The target is a DUF4920 domain-containing protein from Hymenobacteraceae: MKKHLLPAAVALTLIVGSCTKNAETPQAIAQAPTEKVATYGDTITAEGAITAEKLPSLLASQDSAKAKVATNVLEVCQAKGCWMKVAVEGQEPMRVTFKNYGFFMPKDIVGKEVVFEGVALKDTISVEDQRHFAEDAGKSKEEIAAITKPKPSITFVASGVQVKEGEAKDN

The starting antibody Fv has a heavy chain (HC) and a light chain (LC), each numbered sequentially: VH: EVQLVQSGAEVKKPGESLKISCKGSGYTLLNSYIGWVRQMPGKGLEWMGIIDFVFDSARYSPSFQGQVTISADKSITTAYLQWSSLKASDTAMYYCARNRSDTHRDYWGQGTLVTVSS VL: DIVMTQTPLSSPVTLGQPASISCRSSQSLLYSEGYDRLSWLQQRPGQPPRLLIYDASNRLSGVPDRFSGSGAGTDFTLKISRVEAEDVGVYYCMQTVQMPWTFGGGTKVEIK

Predicted structure:
């Protein structure tokens, strides 16, 4: 008996504004024969996705750029699912948030492959926000005090996300 | 530093249109939501709605749906609250506030007092 | 809509004494993972509101430790362990579990 491959969030509602469950409407997508995917937000395809380390070149002459990215999930907001951190080869992880507070990630997707589409942004993380992130990560007071300058960063606001569900992973 | 500066106080008559602004400056405003909050004289706070700068997409409290328009101009990091026809009951202080999904810090504008009287 | 009820409406407090503010919601504010989506805001006279406490009990960075939040489900409390002159103002609870986001009616803290 085949299991339904798309998560069905039952409450198709406007309950948004704190990292609650994402949009409740199941979205059917054309699927590869061997993989299950779960879709959140707008329906997207995996075709033409780039790796995240290519985003700086897209932003070389502009502050924002449309992009579709494939990578792995490293962290998800445990309170809300309203942000995730994703892998960037050879660089620090990238923070991803979601369009118009309209959908969120399940908390149990760490280690899974993800494709997302939306807008990459040049961002600057304030000293206060960097210190907040360091506190949440359990850094020492000395490490936190050493954060004294704003940090240039690339962030991403996704309008649609696919999470690959079909493969067992230990981490 | 992130700052939100709202347009100045307004004195209007019923039936007039009005558009007030909330201009942001500082880091990370494009990846932000701007919310609008009403405070009627001597009363508490009421959430009106939010707007996403990246997608220029607003969501409203049902009580304000169709009563106001929330919009944004990302090129100048400014959000707007607009009435097509003011009522005396629109007399209130209006605040804008910024947040991000991945931080807990809020920033608030100084407020815009709107007075609607005949 | 989730109705938020605060008590007391006014809390005159002797300087240096504790204050306690109650907030009750018409529905559980519990998020599916055990987090309660309840915030506490402070509005000093003539100023915009500011966030003090998020998710029922987490103090925002820079908020004095004399402020503490507690509670779960439908019943929440903000405590000020020793009220100072700068704590005068109106305090609001706010739920963000579902839209529309709603506030309590406010509690005025004043020095007596």
């Amino acid at each position: 008996m085949k299991k339904h491959l798309l998560p069905a969030a039952v409450a198709l509602t406007l309950i948004v504004g704190s990292c609650t469950k994402n949009a409740e409407t199941p979205q059917a997508i054309a699927q590869a024969p061997t993989e299950k995917v779960a879709t959140y937000g707008d329906t997207i395809t995996a075709e033409g996705a780039i790796t995240a380390e290519k985003l700086p070149s897209l932003l070389a002459s502009q502050d924002s750029a449309k992009a579709k990215v494939a990578t792995n999930v490293l962290e998800v907001c445990q309170a809300k699912g309203c942000w995730m951190k994703v892998a960037v080869e050879g660089q620090e992880p990238m923070r991803v948030t979601f369009k118009n507070y309209g959908f969120f990630m399940p908390k149990d997707i760490v280690g899974k492959e993800v494709v997302f589409e939306g807008v990459a942004l040049k961002d600057t993380i304030s000293v206060e926000d960097q210190r907040h992130f360091a506190e949440d990560a359990g850094k020492s007071k000395e490490e936190i005090a050493a954060i004294t300058k704003p940090k240039p960063s690339i962030t991403f606001v996704a309008s649609g996300v696919q999470v690959k569900e079909g493969e067992a992973k230990d981490n | 530093e992130v700052q939100l500066v709202q347009s100045g106080a307004e004195v209007k008559k019923p039936g007039e249109s009005l558009k007030i602004s909330c201009k942001g400056s500082g880091y990370t405003l494009l990846n932000s939501y701007i919310g609008w909050v009403r405070q009627m004289p001597g009363k508490g706070l009421e959430w009106m709605g939010i707007i996403d700068f990246v997608f220029d997409s607003a969501r409203y409290s049902p009580s304000f749906q169709g009563q106001v328009t929330i919009s944004a101009d990302k090129s100048i990091t400014t959000a707007y609250l607009q009435w097509s026809s003011l009522k005396a009951s629109d007399t209130a202080m209006y605040y804008c506030a910024r947040n991000r999904s991945d931080t807990h810090r809020d920033y608030w504008g100084q407020g815009t007092l709107v007075t609607v009287s005949s | 809509d989730i109705v938020m009820t605060q008590t007391p409406l006014s809390s005159p407090v002797t300087l240096g004494q504790p204050a306690s503010i109650s907030c009750r919601s018409s529905q559980s504010l519990l998020y599916s993972e055990g987090y309660d989506r309840l915030s506490w805001l402070q509005q000093r006279p003539g100023q915009p509101p500011r966030l003090l406490i998020y998710d029922a009990s987490n103090r925002l960075s820079g908020v004095p430790d004399r402020f503490s939040g507690s509670g779960a489900g439908t019943d929440f409390t903000l405590k000020i362990s020793r009220v100072e002159a700068e704590d005068v103002g109106v305090y609001y609870c706010m739920q963000t579990v579902q839209m529309p986001w709603t506030f309590g009616g406010g509690t005025k803290v004043e020095i007596k």

Every structure and binding effect here is predicted by computation, and none has been measured.

We begin with HC Arg105Ala + LC Tyr31Arg. The HC arginine forms a salt bridge with target Glu128, while the LC tyrosine rests on target Ala79 and Lys80, hydrogen-bonding to the latter's backbone. The pair is predicted to impair binding severely. No reliable pose emerges to explain why, and the starting design remains the parent.

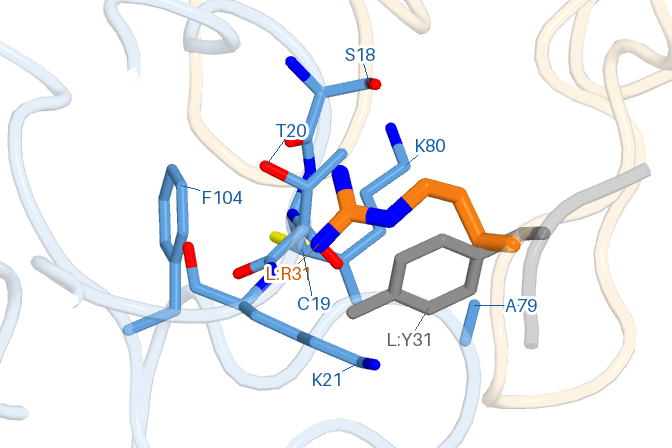
LC Tyr31Arg is overlaid on the parent's pose near target Ala79 and Lys80, with the old side chain gray, the new orange and the target blue. Each close-up shows one of several predicted models, with close polar atoms joined by dashes; some don't hold up in repeat predictions, and the text doesn't count them.

Next is HC Tyr27Arg + HC Phe55Tyr. The original tyrosine touches target Thr124, Ser126 and Pro150, and the phenylalanine covers target Lys99, Val119, Val157 and Ser159. Predicted binding hardly changes, so the parent stays. HC Arg27 pairs with target Asp63 but approaches the positive target Lys122, and HC Tyr55 hydrogen-bonds to the target Val157 backbone. The pose shifts and the bridge to target Glu128 breaks, so gains and losses may cancel.

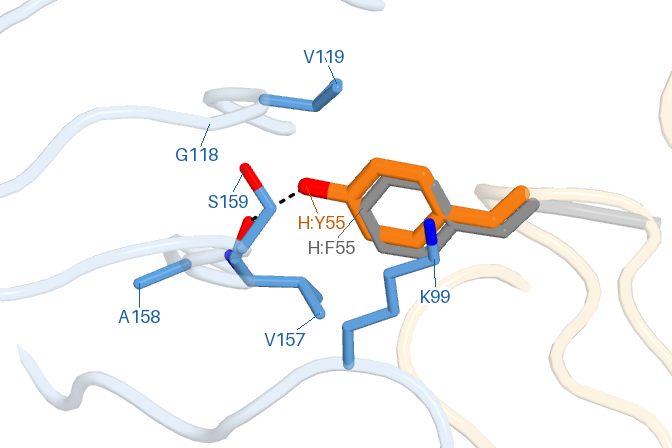
HC Phe55Tyr is shown with target Lys99, Val119, Val157 and Ser159.

HC Asn31Ser shortens a residue that hydrogen-bonds to target Thr97 and Thr155 and touches target Leu121. This is computed to be favorable, and the variant becomes the parent. Serine bonds to target Asp123, which gives up its salt bridge with HC Arg100, while LC Tyr31 loses its hydrogen bond. A small hydroxyl side chain may fit this strand well enough to outweigh both losses.

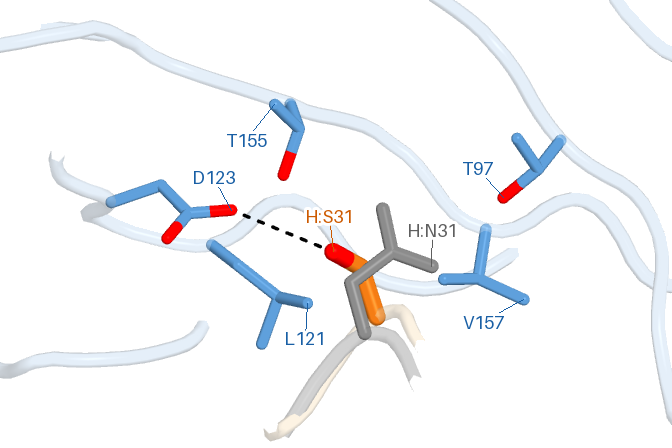
HC Asn31Ser appears among target Thr97, Asp123 and Thr155.

Now take HC Phe55Ser + LC Trp101Val. The phenylalanine lies across the patch around target Val119 and Val157, and the tryptophan meets target Tyr101. The computed effect is strongly unfavorable. The pose is uncertain, but removing both rings probably sacrifices buried nonpolar surface.

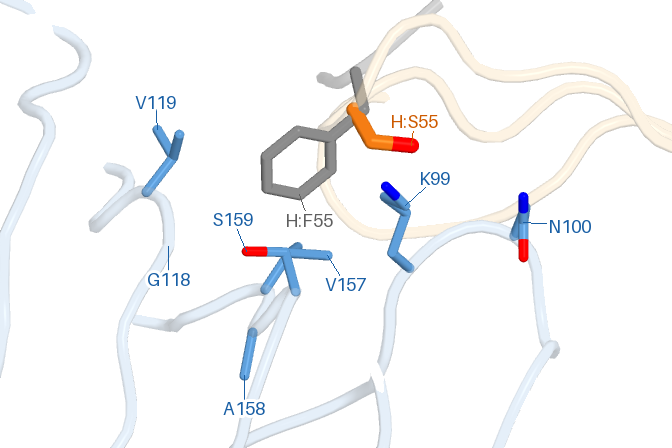
HC Phe55Ser is overlaid on the parent's pose beside target Val119 and Val157.

HC Ser101Gly removes a side chain that hydrogen-bonds to the target Cys82 backbone and touches target Tyr101. Binding is predicted to be greatly impaired. Glycine only grazes those residues, and HC Arg105 leaves target Glu128. The missing hydroxyl and a floppier loop could both contribute.

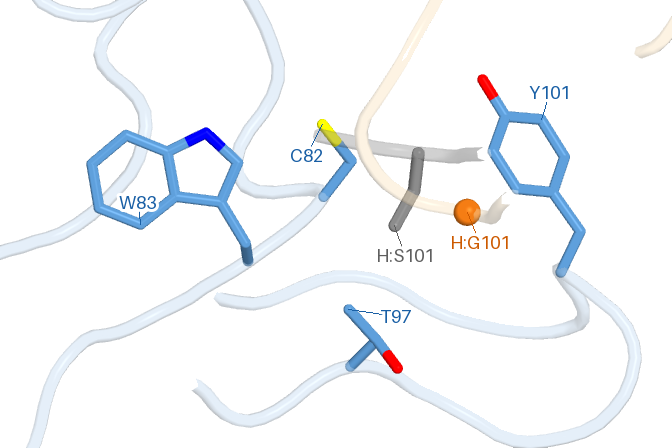
HC Ser101Gly is drawn with target Cys82, Trp83 and Tyr101.

Next door, HC Asp102Glu lengthens an acid that pairs with target Arg95 and sits against target Trp83 and Phe133. This edit is computed to be highly unfavorable. There is no dependable pose, but since the charge is unchanged, the extra length is the likely problem.

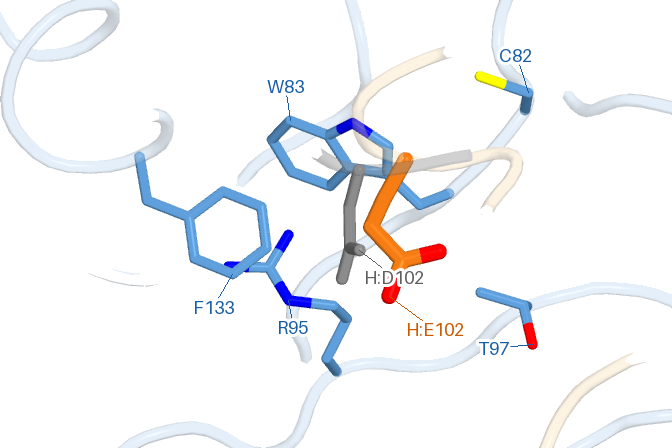
HC Asp102Glu is shown near target Trp83, Arg95 and Phe133.

Consider HC Thr103Ile + LC Arg37Leu. The threonine contacts Asp129, His132 and Phe133 on a target helix, and the arginine lies near the like-charged target Lys80. Together the edits are predicted to improve binding, and both carry forward. Isoleucine keeps the helix contacts, leucine settles against target Lys80, and LC Ser32 gains a bond to the target Gln78 backbone. Less repulsion and more nonpolar packing are plausible reasons, though we cannot separate them.

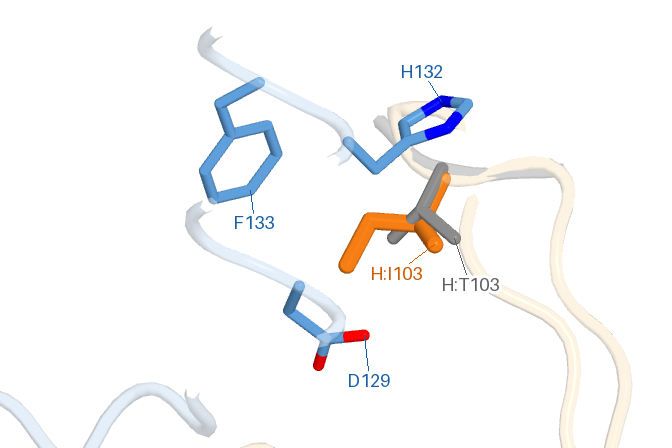
HC Thr103Ile faces target Asp129, His132 and Phe133.

HC Phe55Tyr now comes alone, adding a hydroxyl to the ring over target Val119 and Val157. The computed effect is about neutral, and the parent keeps phenylalanine. Tyrosine preserves the packing and bonds to the target Val157 backbone, perhaps just repaying the cost of taking its hydroxyl out of water.

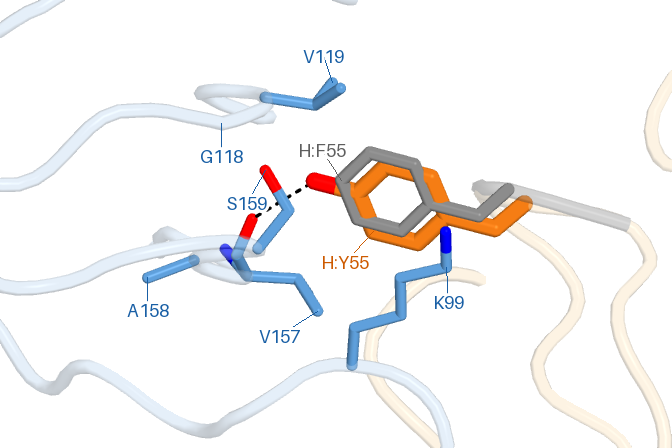
HC Phe55Tyr appears beside target Val119, Val157 and Ser159.

In HC Ser57Thr + HC Asp102Gly, the serine starts out bonded to target Asn100 and the aspartate paired with target Arg95. This variant is predicted to impair binding sharply. Threonine keeps its bond, but glycine loses the salt bridge and most of the packing, and HC Thr28 loses hydrogen bonds too. That points toward the glycine without proving it responsible.

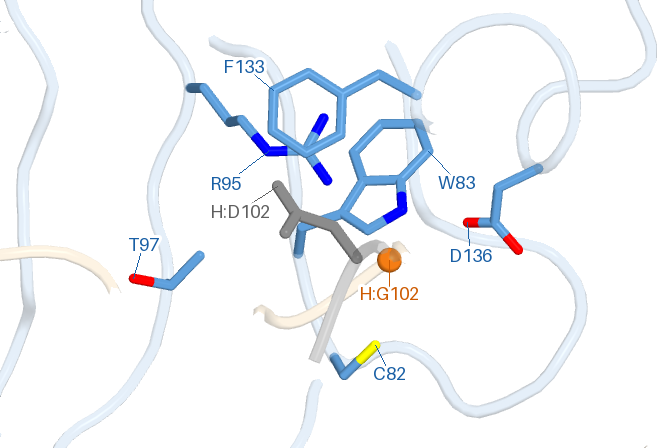
HC Asp102Gly is drawn with target Trp83, Arg95 and Phe133.

HC Asp102Glu returns on the current parent, where aspartate still meets target Arg95, Trp83 and Phe133. It is computed to be unfavorable. Glutamate merely brushes target Trp83 and Asp136, its salt bridge is gone, and its neighbors lose contacts with target Tyr101 and His132. The longer side chain seems to unsettle the loop.

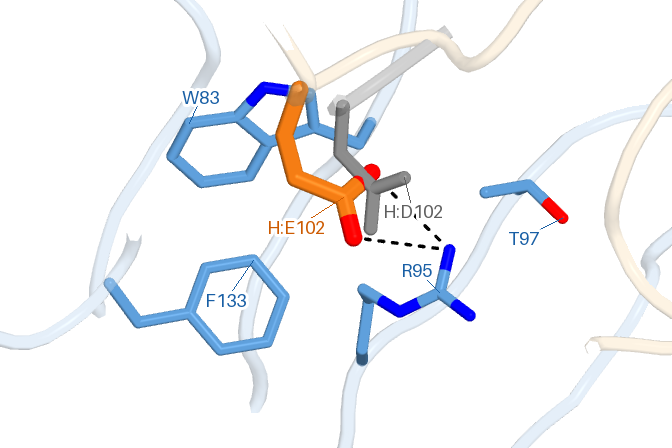
HC Asp102Glu is seen with target Trp83, Arg95 and Thr97.

Now comes HC His104Pro + LC Tyr31His. The HC histidine touches target His132 and bonds to it through its own backbone, while the tyrosine covers target Ala79 and Lys80. Predicted binding is badly impaired. In a shifted pose, proline keeps the contact without the bond, LC His31 meets target Lys80 and Phe104, and LC Ser32 loses its bonds to the target backbone. Either edit could be disturbing the fit.

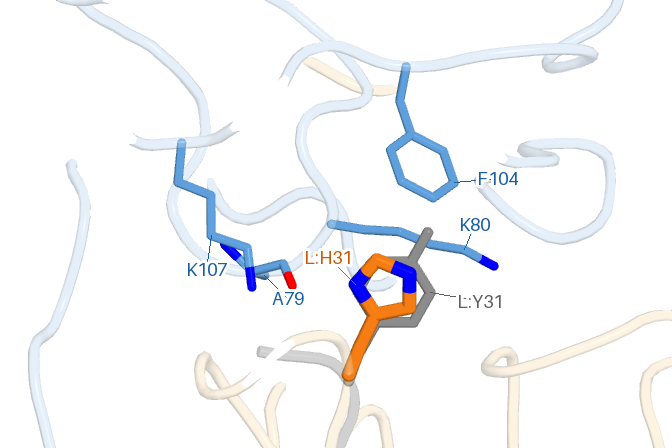
LC Tyr31His is shown near target Lys80 and Phe104, with the parent overlaid on the new pose.

Take HC Thr28Gly + HC Phe55Tyr + HC His104Pro + HC Arg105Leu. The threonine engages target Asp123, Thr124, Ile125 and Asp129, and the others touch the target's valine patch, His132 and Glu128, respectively. Binding is predicted to stay much the same, and the parent is retained. Glycine keeps only the backbone bond to target Asp123, tyrosine bonds to target Val157, and proline and leucine make no lasting contact. New contacts elsewhere, including HC Lys74 with target Ser64, may compensate.

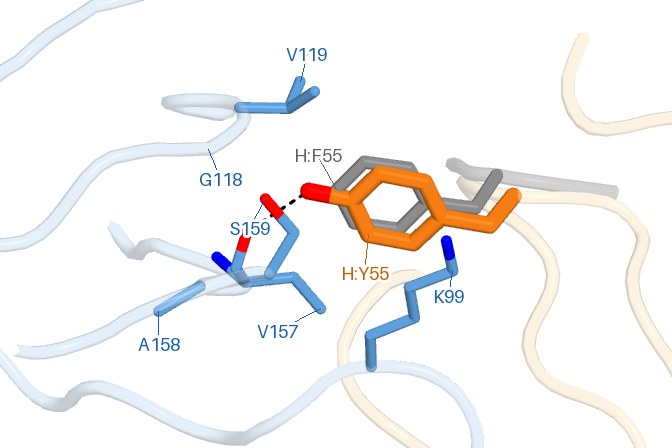
HC Phe55Tyr is drawn with target Lys99, Val119 and Val157.

The next variant is HC Val54Ala + HC Arg105Leu + LC Val97Leu + LC Gln98Glu. The HC valine touches target Val119, Leu121 and Val157, and the arginine touches target Glu128. The LC valine's backbone bonds to target Lys80, which the glutamine only skims. The combination is computed to be favorable and becomes the parent. Alanine retains both target valines, LC Leu97 keeps the backbone bond, and HC Leu105 and LC Glu98 have no stable partner. The backbones of HC Leu29 and Leu30 now bond to target Asp123, suggesting better seating, but the contacts single out no edit.

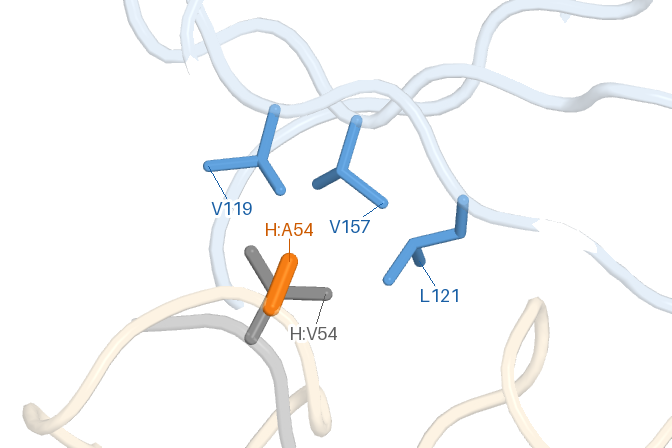
HC Val54Ala appears with target Val119, Leu121 and Val157.

In HC Ser31Gly + LC Tyr31Arg, we replace a serine bonded to target Arg95 and Asp123 and a tyrosine resting on target Ala79 and Lys80. The prediction is strongly unfavorable. Glycine scarcely reaches target Thr97, while arginine keeps the bond to the target Lys80 backbone but leaves target Ala79. Lost serine bonds and a positive charge beside lysine may both hurt.

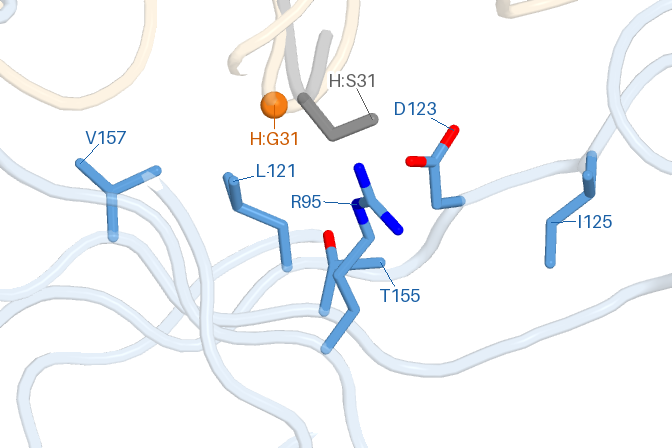
HC Ser31Gly is shown among target Arg95, Asp123 and Thr155.

HC His104Pro by itself replaces a histidine that, in this parent, touches and hydrogen-bonds to target Tyr101. It is predicted to impair binding. Proline finds no steady partner, and HC Ser101 loses its bond to target Trp83. The lost histidine contacts and a constrained backbone are likely causes.

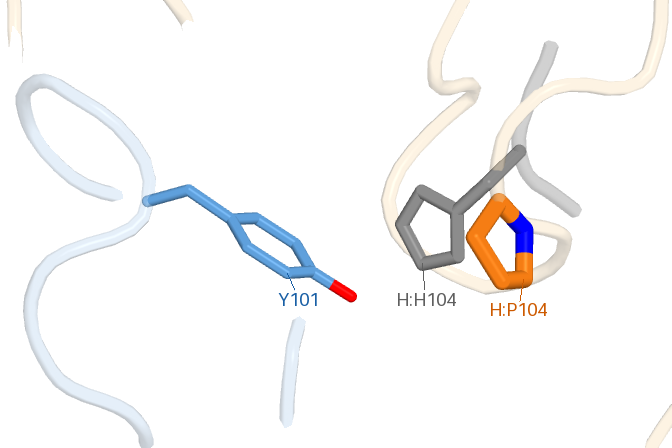
HC His104Pro is drawn beside target Tyr101.

HC Tyr27Thr + HC Phe55His changes the ring on target Thr124, Ser126 and Pro150 and the ring on the target's valine patch. This pair is computed to be unfavorable. Threonine reaches only target Ser126, histidine bonds to the target Val157 backbone but leaves target Ser159, and HC Thr28 loses contacts. Reduced packing at either site could explain it.

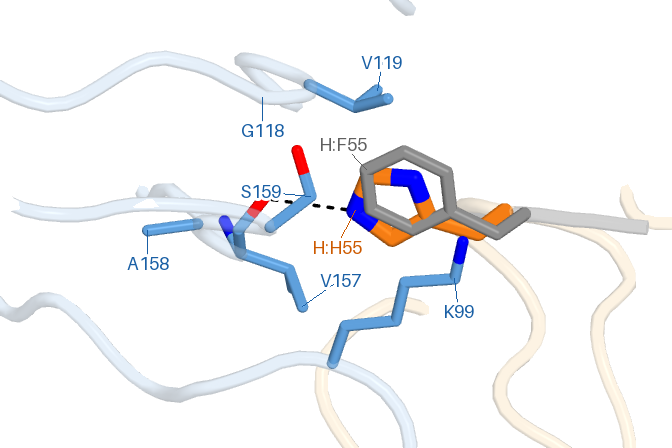
HC Phe55His appears with target Val119, Val157 and Ser159.

The best design therefore carries HC Asn31Ser + HC Val54Ala + HC Thr103Ile + HC Arg105Leu + LC Arg37Leu + LC Val97Leu + LC Gln98Glu. Its interface is modelled with confidence, and the edits together are predicted to improve binding greatly over the start: VH: EVQLVQSGAEVKKPGESLKISCKGSGYTLLSSYIGWVRQMPGKGLEWMGIIDFAFDSARYSPSFQGQVTISADKSITTAYLQWSSLKASDTAMYYCARNRSDIHLDYWGQGTLVTVSS VL: DIVMTQTPLSSPVTLGQPASISCRSSQSLLYSEGYDLLSWLQQRPGQPPRLLIYDASNRLSGVPDRFSGSGAGTDFTLKISRVEAEDVGVYYCMQTLEMPWTFGGGTKVEIK

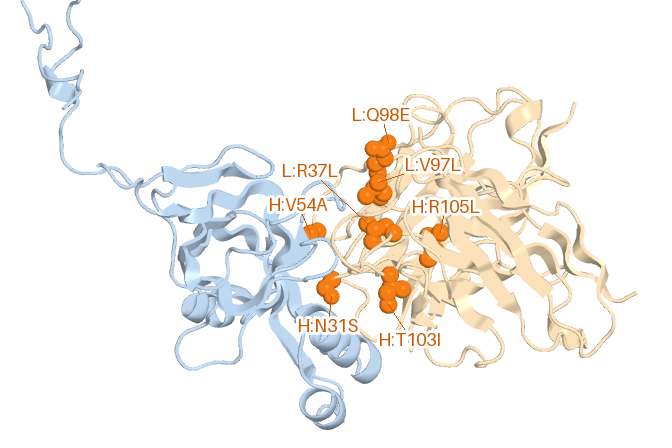
The final complex shows the target in pale blue, the binder in pale orange and the changed side chains as orange spheres.

So what does this target want? The predictions favor serine at HC 31, bonding to target Asp123, along with serine at HC 101 and, in the final setting, histidine at HC 104 against target Tyr101. They prefer aspartate to glutamate at HC 102, although its partners vary: in the final model it bonds to target His132 and no longer bridges to target Arg95.

On the target's valine patch, phenylalanine and tyrosine at HC 55 do about equally well. Evidence from combined edits also supports keeping aromatic rings at HC 27, LC 31 and LC 101, with isoleucine at HC 103 against the helix and leucine at LC 37 beside target Lys80. Alanine suffices at HC 54, and the arginine at HC 105 appears dispensable. The predictions argue against glycine at HC 101 and, less directly, against glycine at HC 31 or HC 102 and positive charge near target Lys80.